# Editing a minibinder against HslV

The binder covers a patch of the ATP-dependent protease subunit HslV where a helix lies beside strands and their connecting loops. This surface mixes hydrophobic side chains with positive and negative charges and exposed backbone groups.

Target sequence: MSQNLDLHGTTILSVRRGQNVVMAGDGQVTFGNTVMKANARKVRRLEADVLVGFAGATADAFTLLERFEAKLKAHPGQLAKAAVELAKEWRTDRVLRRLEAMLAVADRQQSLILTGQGDVLEPEYGIIAIGSGGPYALAAARALLEHSELSARAIAEQALVIAADICIYTNQQHSVEELS

Starting minibinder, 65 residues: GPPTIEELAEKYRDEVREKMKKEGFTEDDFKDLMDNIEDYDAWEKDGILSIYMEKKDKVVIVKLN

The predicted pose of the binder on its target:
């Protein structure tokens, strides 16, 4: 058991196959060994066909989503520019730089991961997997993407089921958003 | 002190060119980047050089080792 009892974020998984992209997450929020919520919604579809998922404390997610939406409005159609501008702010702003969260963002053209250390990362294989069950979801999604003909949505949902079976911080109350 | 973005881009010039080609940038795009790197949003963290390319709205990512 951790000496610092922190909220464990949900698992967020995004899968891109062709022109289809899915952002999915489970609903569990855990503090220490206690499930605090089973149906948290950590995945959103924003205006301009942008999908967002976050891993971290709910208050951190709200702040980051608000700032990201402002960047998207300032840079219409430029997901990467908005992400870069948020990452710059995240590195330097006294409030934001203390947040321990990760954002997954995707539009029809690209997928990016943003971190509190100012990272803007392009995922391999068109798969983003963040949060407590991320490694399990990533492995499952990668295998399904490489070895099956399942849709991006089916891959994401099945990978989260597998992650939930392994990760005590992941459940099967999925929220799913997609662009097709 | 640590190397500047300009020094890193030049040291890893071939890697930058190759990554840009994979992302669909032309040789002219690459030359413009290298000649004008100070005008681009670029940063380095933990051995990764990142460059925002407005033309295609892409972050070009180069692992430095």
């Amino acid at each position: 058991m951790s000496q610092n009892l922190d909220l464990h974020g949900t698992t967020i998984l995004s899968v891109r196959r062709g022109q289809n992209v899915v952002m999915a997450g489970d609903g569990q929020v855990t503090f220490g060994n206690t499930v605090m919520k089973a149906n948290a919604r950590k995945v959103r579809r924003l205006e301009a066909d942008v999908l967002v998922g976050f891993a971290g404390a709910t208050a951190d997610a709200f702040t980051l989503l608000e700032r990201f939406e402002a960047k998207l409005k300032a840079h219409p159609g430029q997901l990467a520019k908005a992400a870069v501008e948020l990452a710059k702010e995240w590195r330097t702003d006294r409030v934001l730089r203390r947040l321990e969260a990760m954002l997954a963002v995707a539009d029809r053209q690209q997928s990016l991961i943003l971190t509190g250390q100012g990272d803007v990362l392009e995922p391999e294989y068109g798969i983003i997997a963040i949060g407590s069950g991320g490694p399990y979801a990533l492995a499952a999604a990668r295998a399904l993407l490489e070895h099956s003909e399942l849709s991006a949505r089916a891959i994401a949902e099945q990978a989260l089921v597998i992650a939930a079976d392994i990760c005590i911080y992941t459940n099967q109350q999925h929220s799913v958003e997609e662009l097709s | 002190g640590p190397p500047t973005i300009e020094e890193l881009a030049e040291k890893y010039r071939d890697e930058v060119r190759e990554k840009m080609k994979k992302e669909g940038f032309t040789e002219d795009d690459f030359k413009d980047l290298m000649d004008n790197i100070e005008d681009y949003d670029a940063w380095e963290k933990d051995g990764i050089l990142s460059i925002y390319m407005e033309k295609k709205d892409k972050v070009v990512i180069v692992k430095l080792n």

Every structure and binding effect described here comes from computational prediction, not from measurement. Each candidate makes one or more edits to the parent sequence, meaning the best design so far, and is compared with it. Edits are always to the binder, and residues of HslV are marked as the target's.

## E54S

E54 lies in a binder loop and only grazes target Q78. With serine in its place, predicted binding is essentially unchanged. S54 makes no lasting contact with the target, which suggests that the glutamate's glancing contact contributes little. The edit is not carried forward.

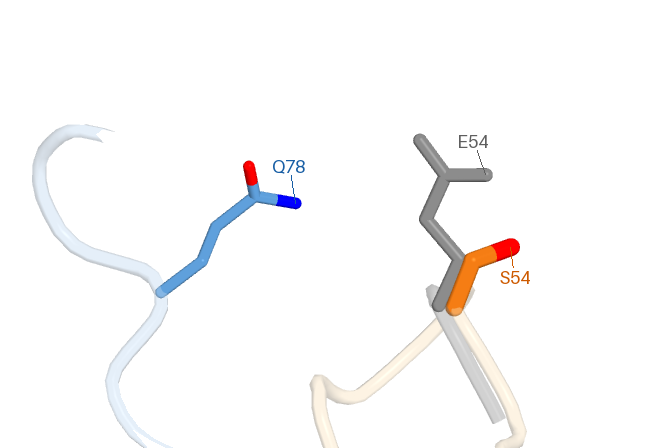
E54S near target Q78, with the old side chain in gray, the new one in orange and target residues in blue. Each close-up shows one of several predicted models, with close polar atoms joined by dashes; a bond that most other predictions lack is treated as absent in the text.

## E23R

E23, on the binder's first helix, sits close to another negative charge, target E122. Reversing the binder's charge with arginine leaves predicted binding about the same. R23 does form a salt bridge with target E122, so the contacts alone do not explain the result. One possibility is that water screens this pair, as it often does for surface charges. The parent sequence keeps E23.

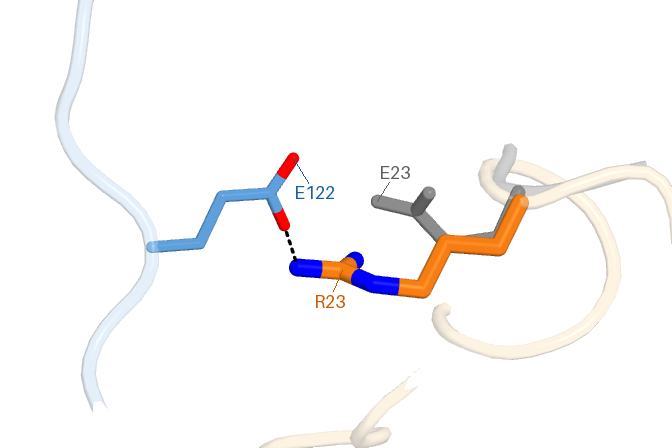
E23R beside target E122.

## D41R+K58A

D41, in a binder loop, forms salt bridges with target K81 and K88 while lying near the like charge of target E85. K58, on the binder's third strand, brushes target A80, Q109 and Q110. The candidate with arginine at 41 and alanine at 58 comes out far behind in the prediction and is set aside.

The binder can no longer be placed reliably on the target. A positive charge facing the target's lysines is a plausible cause, although its effect cannot be separated from that of K58A.

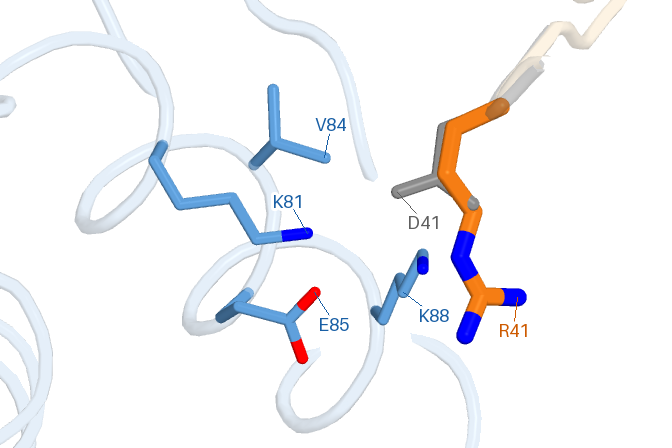
D41R laid onto the parent's pose, with target K81, V84, E85 and K88.

## W43A+D57L

W43, on the binder's first strand, rests against target V84 and V120. D57, on the third, sits against target Q78 and A80 and hydrogen-bonds to the target backbone at L79, A80 and K81, as well as to target Q110. Changing them to alanine and leucine is predicted to diminish binding severely, and neither edit is kept.

No dependable bound arrangement emerges. Alanine removes most of a large hydrophobic surface, and leucine's side chain cannot accept hydrogen bonds, so either edit or both could be responsible.

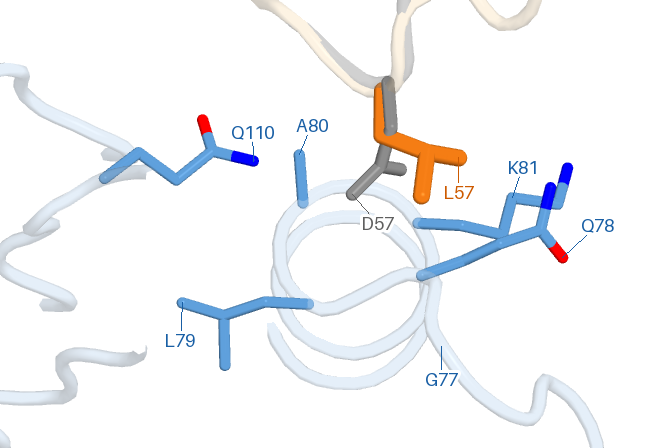
D57L laid onto the parent's pose, with target G77, Q78, L79, A80, K81 and Q110.

## Y52E

Y52, on the binder's second strand, lies against A80, K81 and V84 of the target helix. When it becomes glutamate, predicted binding is greatly reduced, and the binder's position becomes uncertain. The likely reason is that an aromatic ring covers this largely nonpolar patch well, whereas a carboxylate is costly to remove from water, even with a lysine nearby. Y52 stays.

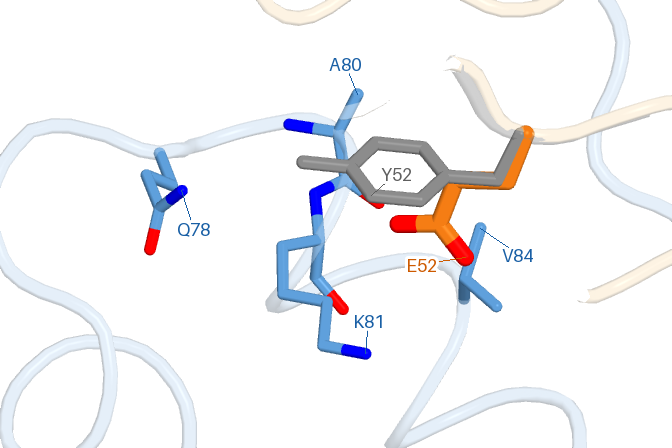
Y52E laid onto the parent's pose, with target Q78, A80, K81 and V84.

## K56L+I61N

K56 is a binder loop residue with no persistent target contact, while I61, on the third strand, leans on target L121 and E122. With leucine at 56 and asparagine at 61, predicted binding is greatly improved, and this candidate becomes the parent sequence.

N61 still touches target L121 and adds hydrogen bonds to the target backbone at V120 and E122. Elsewhere, binder I48 meets target L121 and binder V59 meets target V120, while binder D41 loses its salt bridge to target K81. Since L56 finds no regular partner, the asparagine's ability to satisfy backbone groups is the likelier explanation, though neither edit is tested alone.

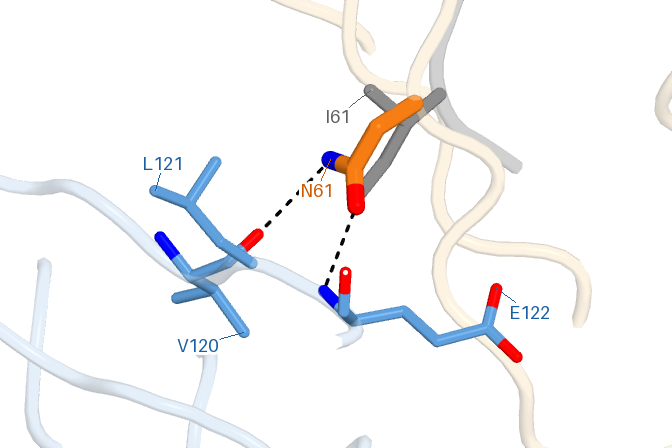
I61N alongside target V120, L121 and E122.

## E23K+K58R

Binder E23 still faces the negative charge of target E122, and binder K58 lightly touches target A80 and Q110. Lysine at 23 with arginine at 58 comes out ahead in the prediction, so both join the parent sequence.

Each new side chain forms a salt bridge with target E122. Meanwhile, binder V59 loses contact with target V120, and binder D46 now lies near the like charge of target D119. Better charge pairing probably explains the gain. Because the salt bridge from E23R made little difference earlier, R58 may matter more, but this pair of edits cannot establish that.

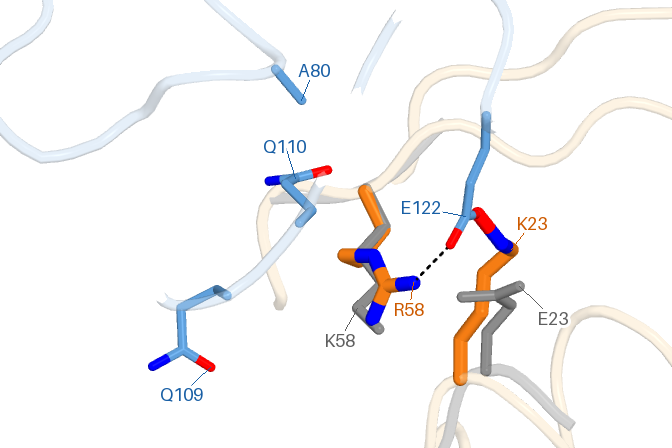
E23K+K58R with target A80, Q109, Q110 and E122.

## N61H

Binder N61 hydrogen-bonds to the target backbone at V120 and E122 and touches target L121. Histidine here is predicted to diminish binding sharply.

H61 keeps the bond to target V120 and lies against target L121 and E122, but the backbone bond to E122 disappears, as does the contact between binder I48 and target L121. The bulkier ring apparently cannot reproduce the geometry of asparagine's amide, so being polar seems not to be enough. N61 is retained.

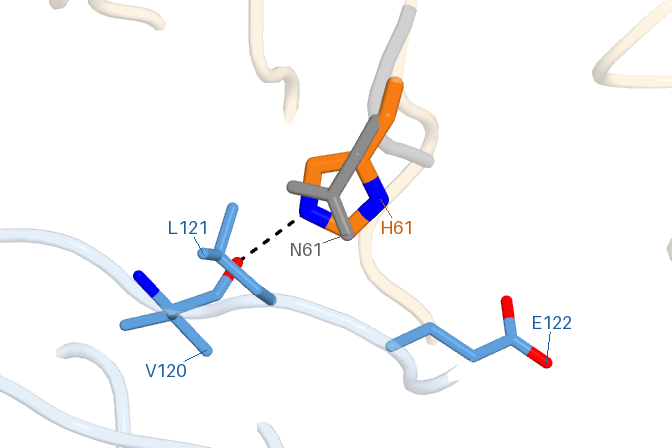
N61H beside target V120, L121 and E122.

## R58M

Binder R58 forms a salt bridge with target E122, and methionine offers a long side chain without the charge. This candidate falls far behind in the prediction. M58 settles against target Q109 instead, and binder D57 loses a hydrogen bond to target Q110. The single edit suggests that arginine matters for its charge and perhaps for steadying its neighbor, and the parent sequence keeps it.

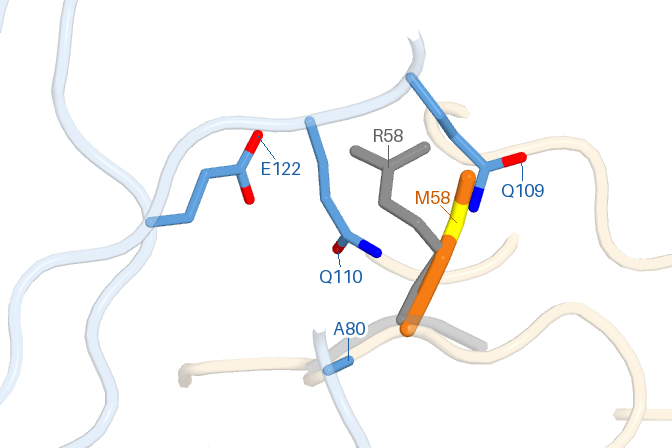
R58M among target A80, Q109, Q110 and E122.

## G1R+R58K

G1, at the binder's N-terminus, has no stable contact with the target, while R58 pairs with target E122. With arginine at 1 and lysine at 58, predicted binding is reduced, and both edits are dropped.

R1 also finds no steady partner, and K58 merely skims target A80, Q109 and Q110. The missing salt bridge is the probable cause: lysine has arginine's charge but less reach and fewer ways to hydrogen-bond.

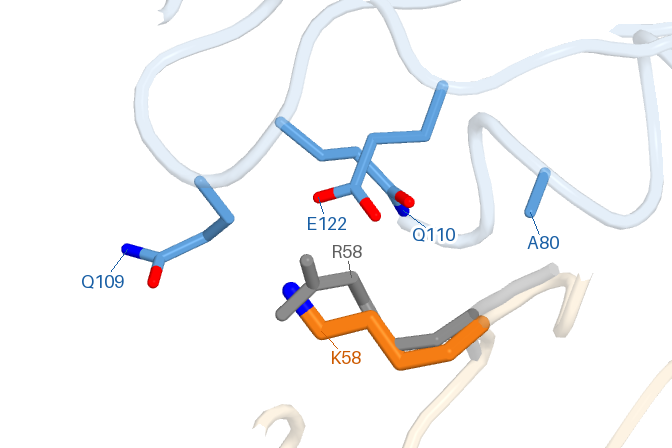
R58K with target A80, Q109, Q110 and E122.

## K45Q

K45, on the binder's first strand, lies against target Q117. Glutamine at this position is predicted to boost binding, and the edit enters the parent sequence. Q45 touches the same target residue, so the contacts offer no clear explanation. A neutral amide may simply be easier than a charge to shield partly from water.

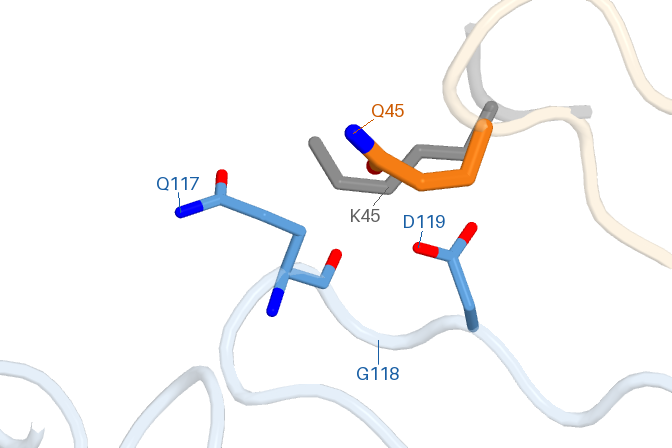
K45Q near target Q117, G118 and D119.

## D41W+D46E

Both positions are in binder loops. D41 forms a salt bridge with target K88 near target E85, and D46 lies close to target D119. Predicted binding is strongly reduced when they become tryptophan and glutamate, so the parent sequence stands.

W41 spreads across target K81, V84, E85 and K88, while E46 just reaches target Q117. Broader contact need not be favorable: the ring gives up a salt bridge and may cover charged groups without offering them a countercharge. D46E could also contribute.

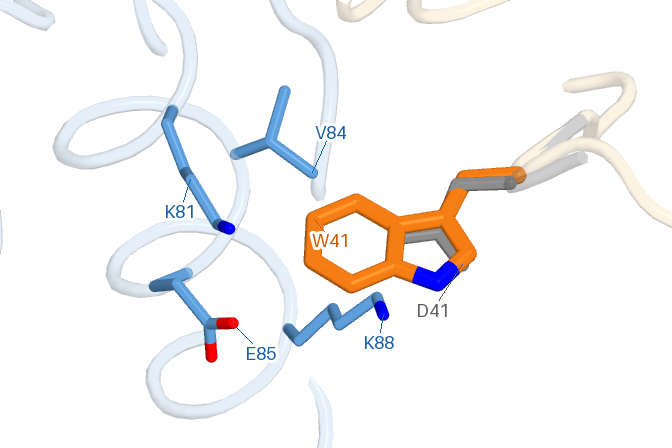
D41W with target K81, V84, E85 and K88.

## Q45P+N61V

Binder Q45 rests on target Q117, and binder N61 bonds to the target backbone at V120 and E122. Proline at 45 with valine at 61 comes out far behind in the prediction and is not adopted.

P45 shifts to target G118, and V61 touches target L121 without the hydrogen bonds. Binder V59 regains target V120, but binder I48 loses target L121. Valine's side chain cannot bond to backbone groups, and proline may distort the binder's first strand, so both edits could carry a cost.

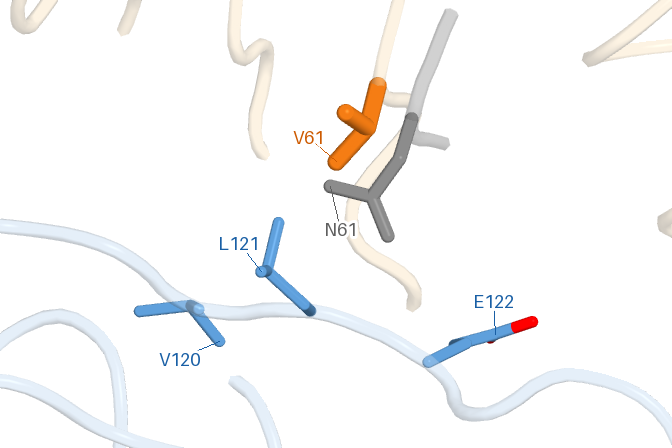
N61V, from Q45P+N61V, with target V120, L121 and E122.

## D41S+R58K

Binder D41 and R58 form salt bridges with target K88 and E122, respectively. Exchanging them for serine and lysine is predicted to diminish binding, and neither edit is carried forward.

S41 hydrogen-bonds to target K88, while K58 makes only faint contact with target A80, Q109 and Q110. Losing the salt bridges probably outweighs any relief from removing a negative charge near target E85, though each edit's share is unknown.

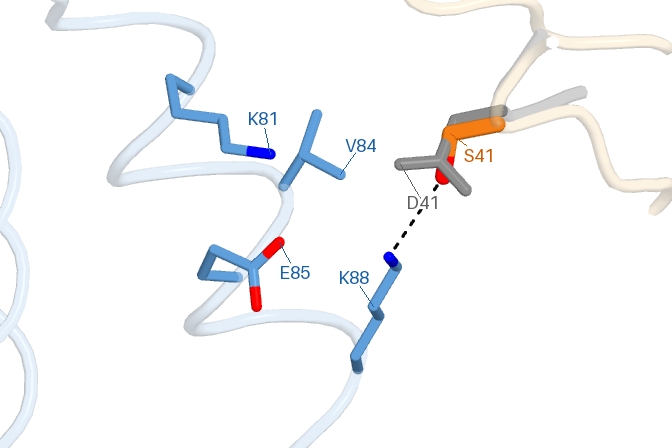
D41S near target K81, V84, E85 and K88.

## R58K+N61V

Binder R58 engages the side chain of target E122, and binder N61 the target backbone at V120 and E122. With lysine and valine in these positions, predicted binding is reduced, leaving the parent sequence as it is.

K58 only brushes target E122 and nearby residues, and V61 rests on target L121 without hydrogen bonds. Binder V59 gains contact with target V120 as binder W43 loses it, and binder Q45 parts from target Q117. The lost polar interactions plausibly explain the decline. It is smaller than with Q45P+N61V, hinting that proline adds to the damage in that candidate.

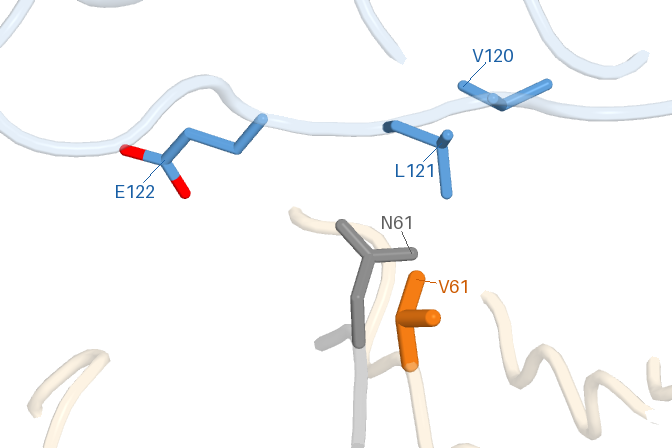
N61V, from R58K+N61V, with target V120, L121 and E122.

## The final design: E23K+K45Q+K56L+K58R+I61N

The best design of the series comes out far ahead of the start in the prediction, and its interface is modelled with confidence.

Final sequence: GPPTIEELAEKYRDEVREKMKKKGFTEDDFKDLMDNIEDYDAWEQDGILSIYMEKLDRVVNVKLN

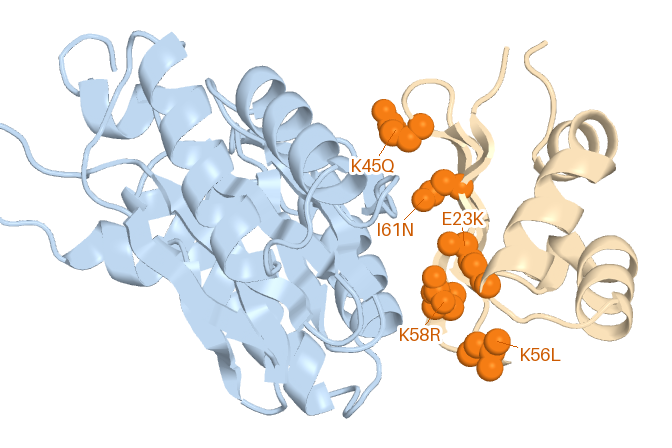
The whole final complex, with the target in pale blue, the binder in pale orange and side chains that differ from the start as orange spheres.

The predictions favor a hydrophobic center bordered by well-placed polar groups. Binder Y52 supplies an aromatic ring against the target helix, while W43 covers target V84 and V120 and I48 meets target L121. Compact hydrogen-bonding side chains suit the exposed target backbone, with binder D57 at target L79 to K81 and binder N61 at target V120 and E122. The evidence for W43 and D57 comes from changing them together.

Around that center, the predictions prefer arginine at binder position 58 to pair with target E122, and glutamine over lysine at 45. Binder D41 appears to suit target K88, although it is never edited alone, and the separate value of binder K23 and L56 is unproven. The changes to avoid are an acid at 52, a shorter or uncharged side chain at 58, and a bulky or nonpolar one at 61, and probably also proline at 45 and a large or positive residue at 41.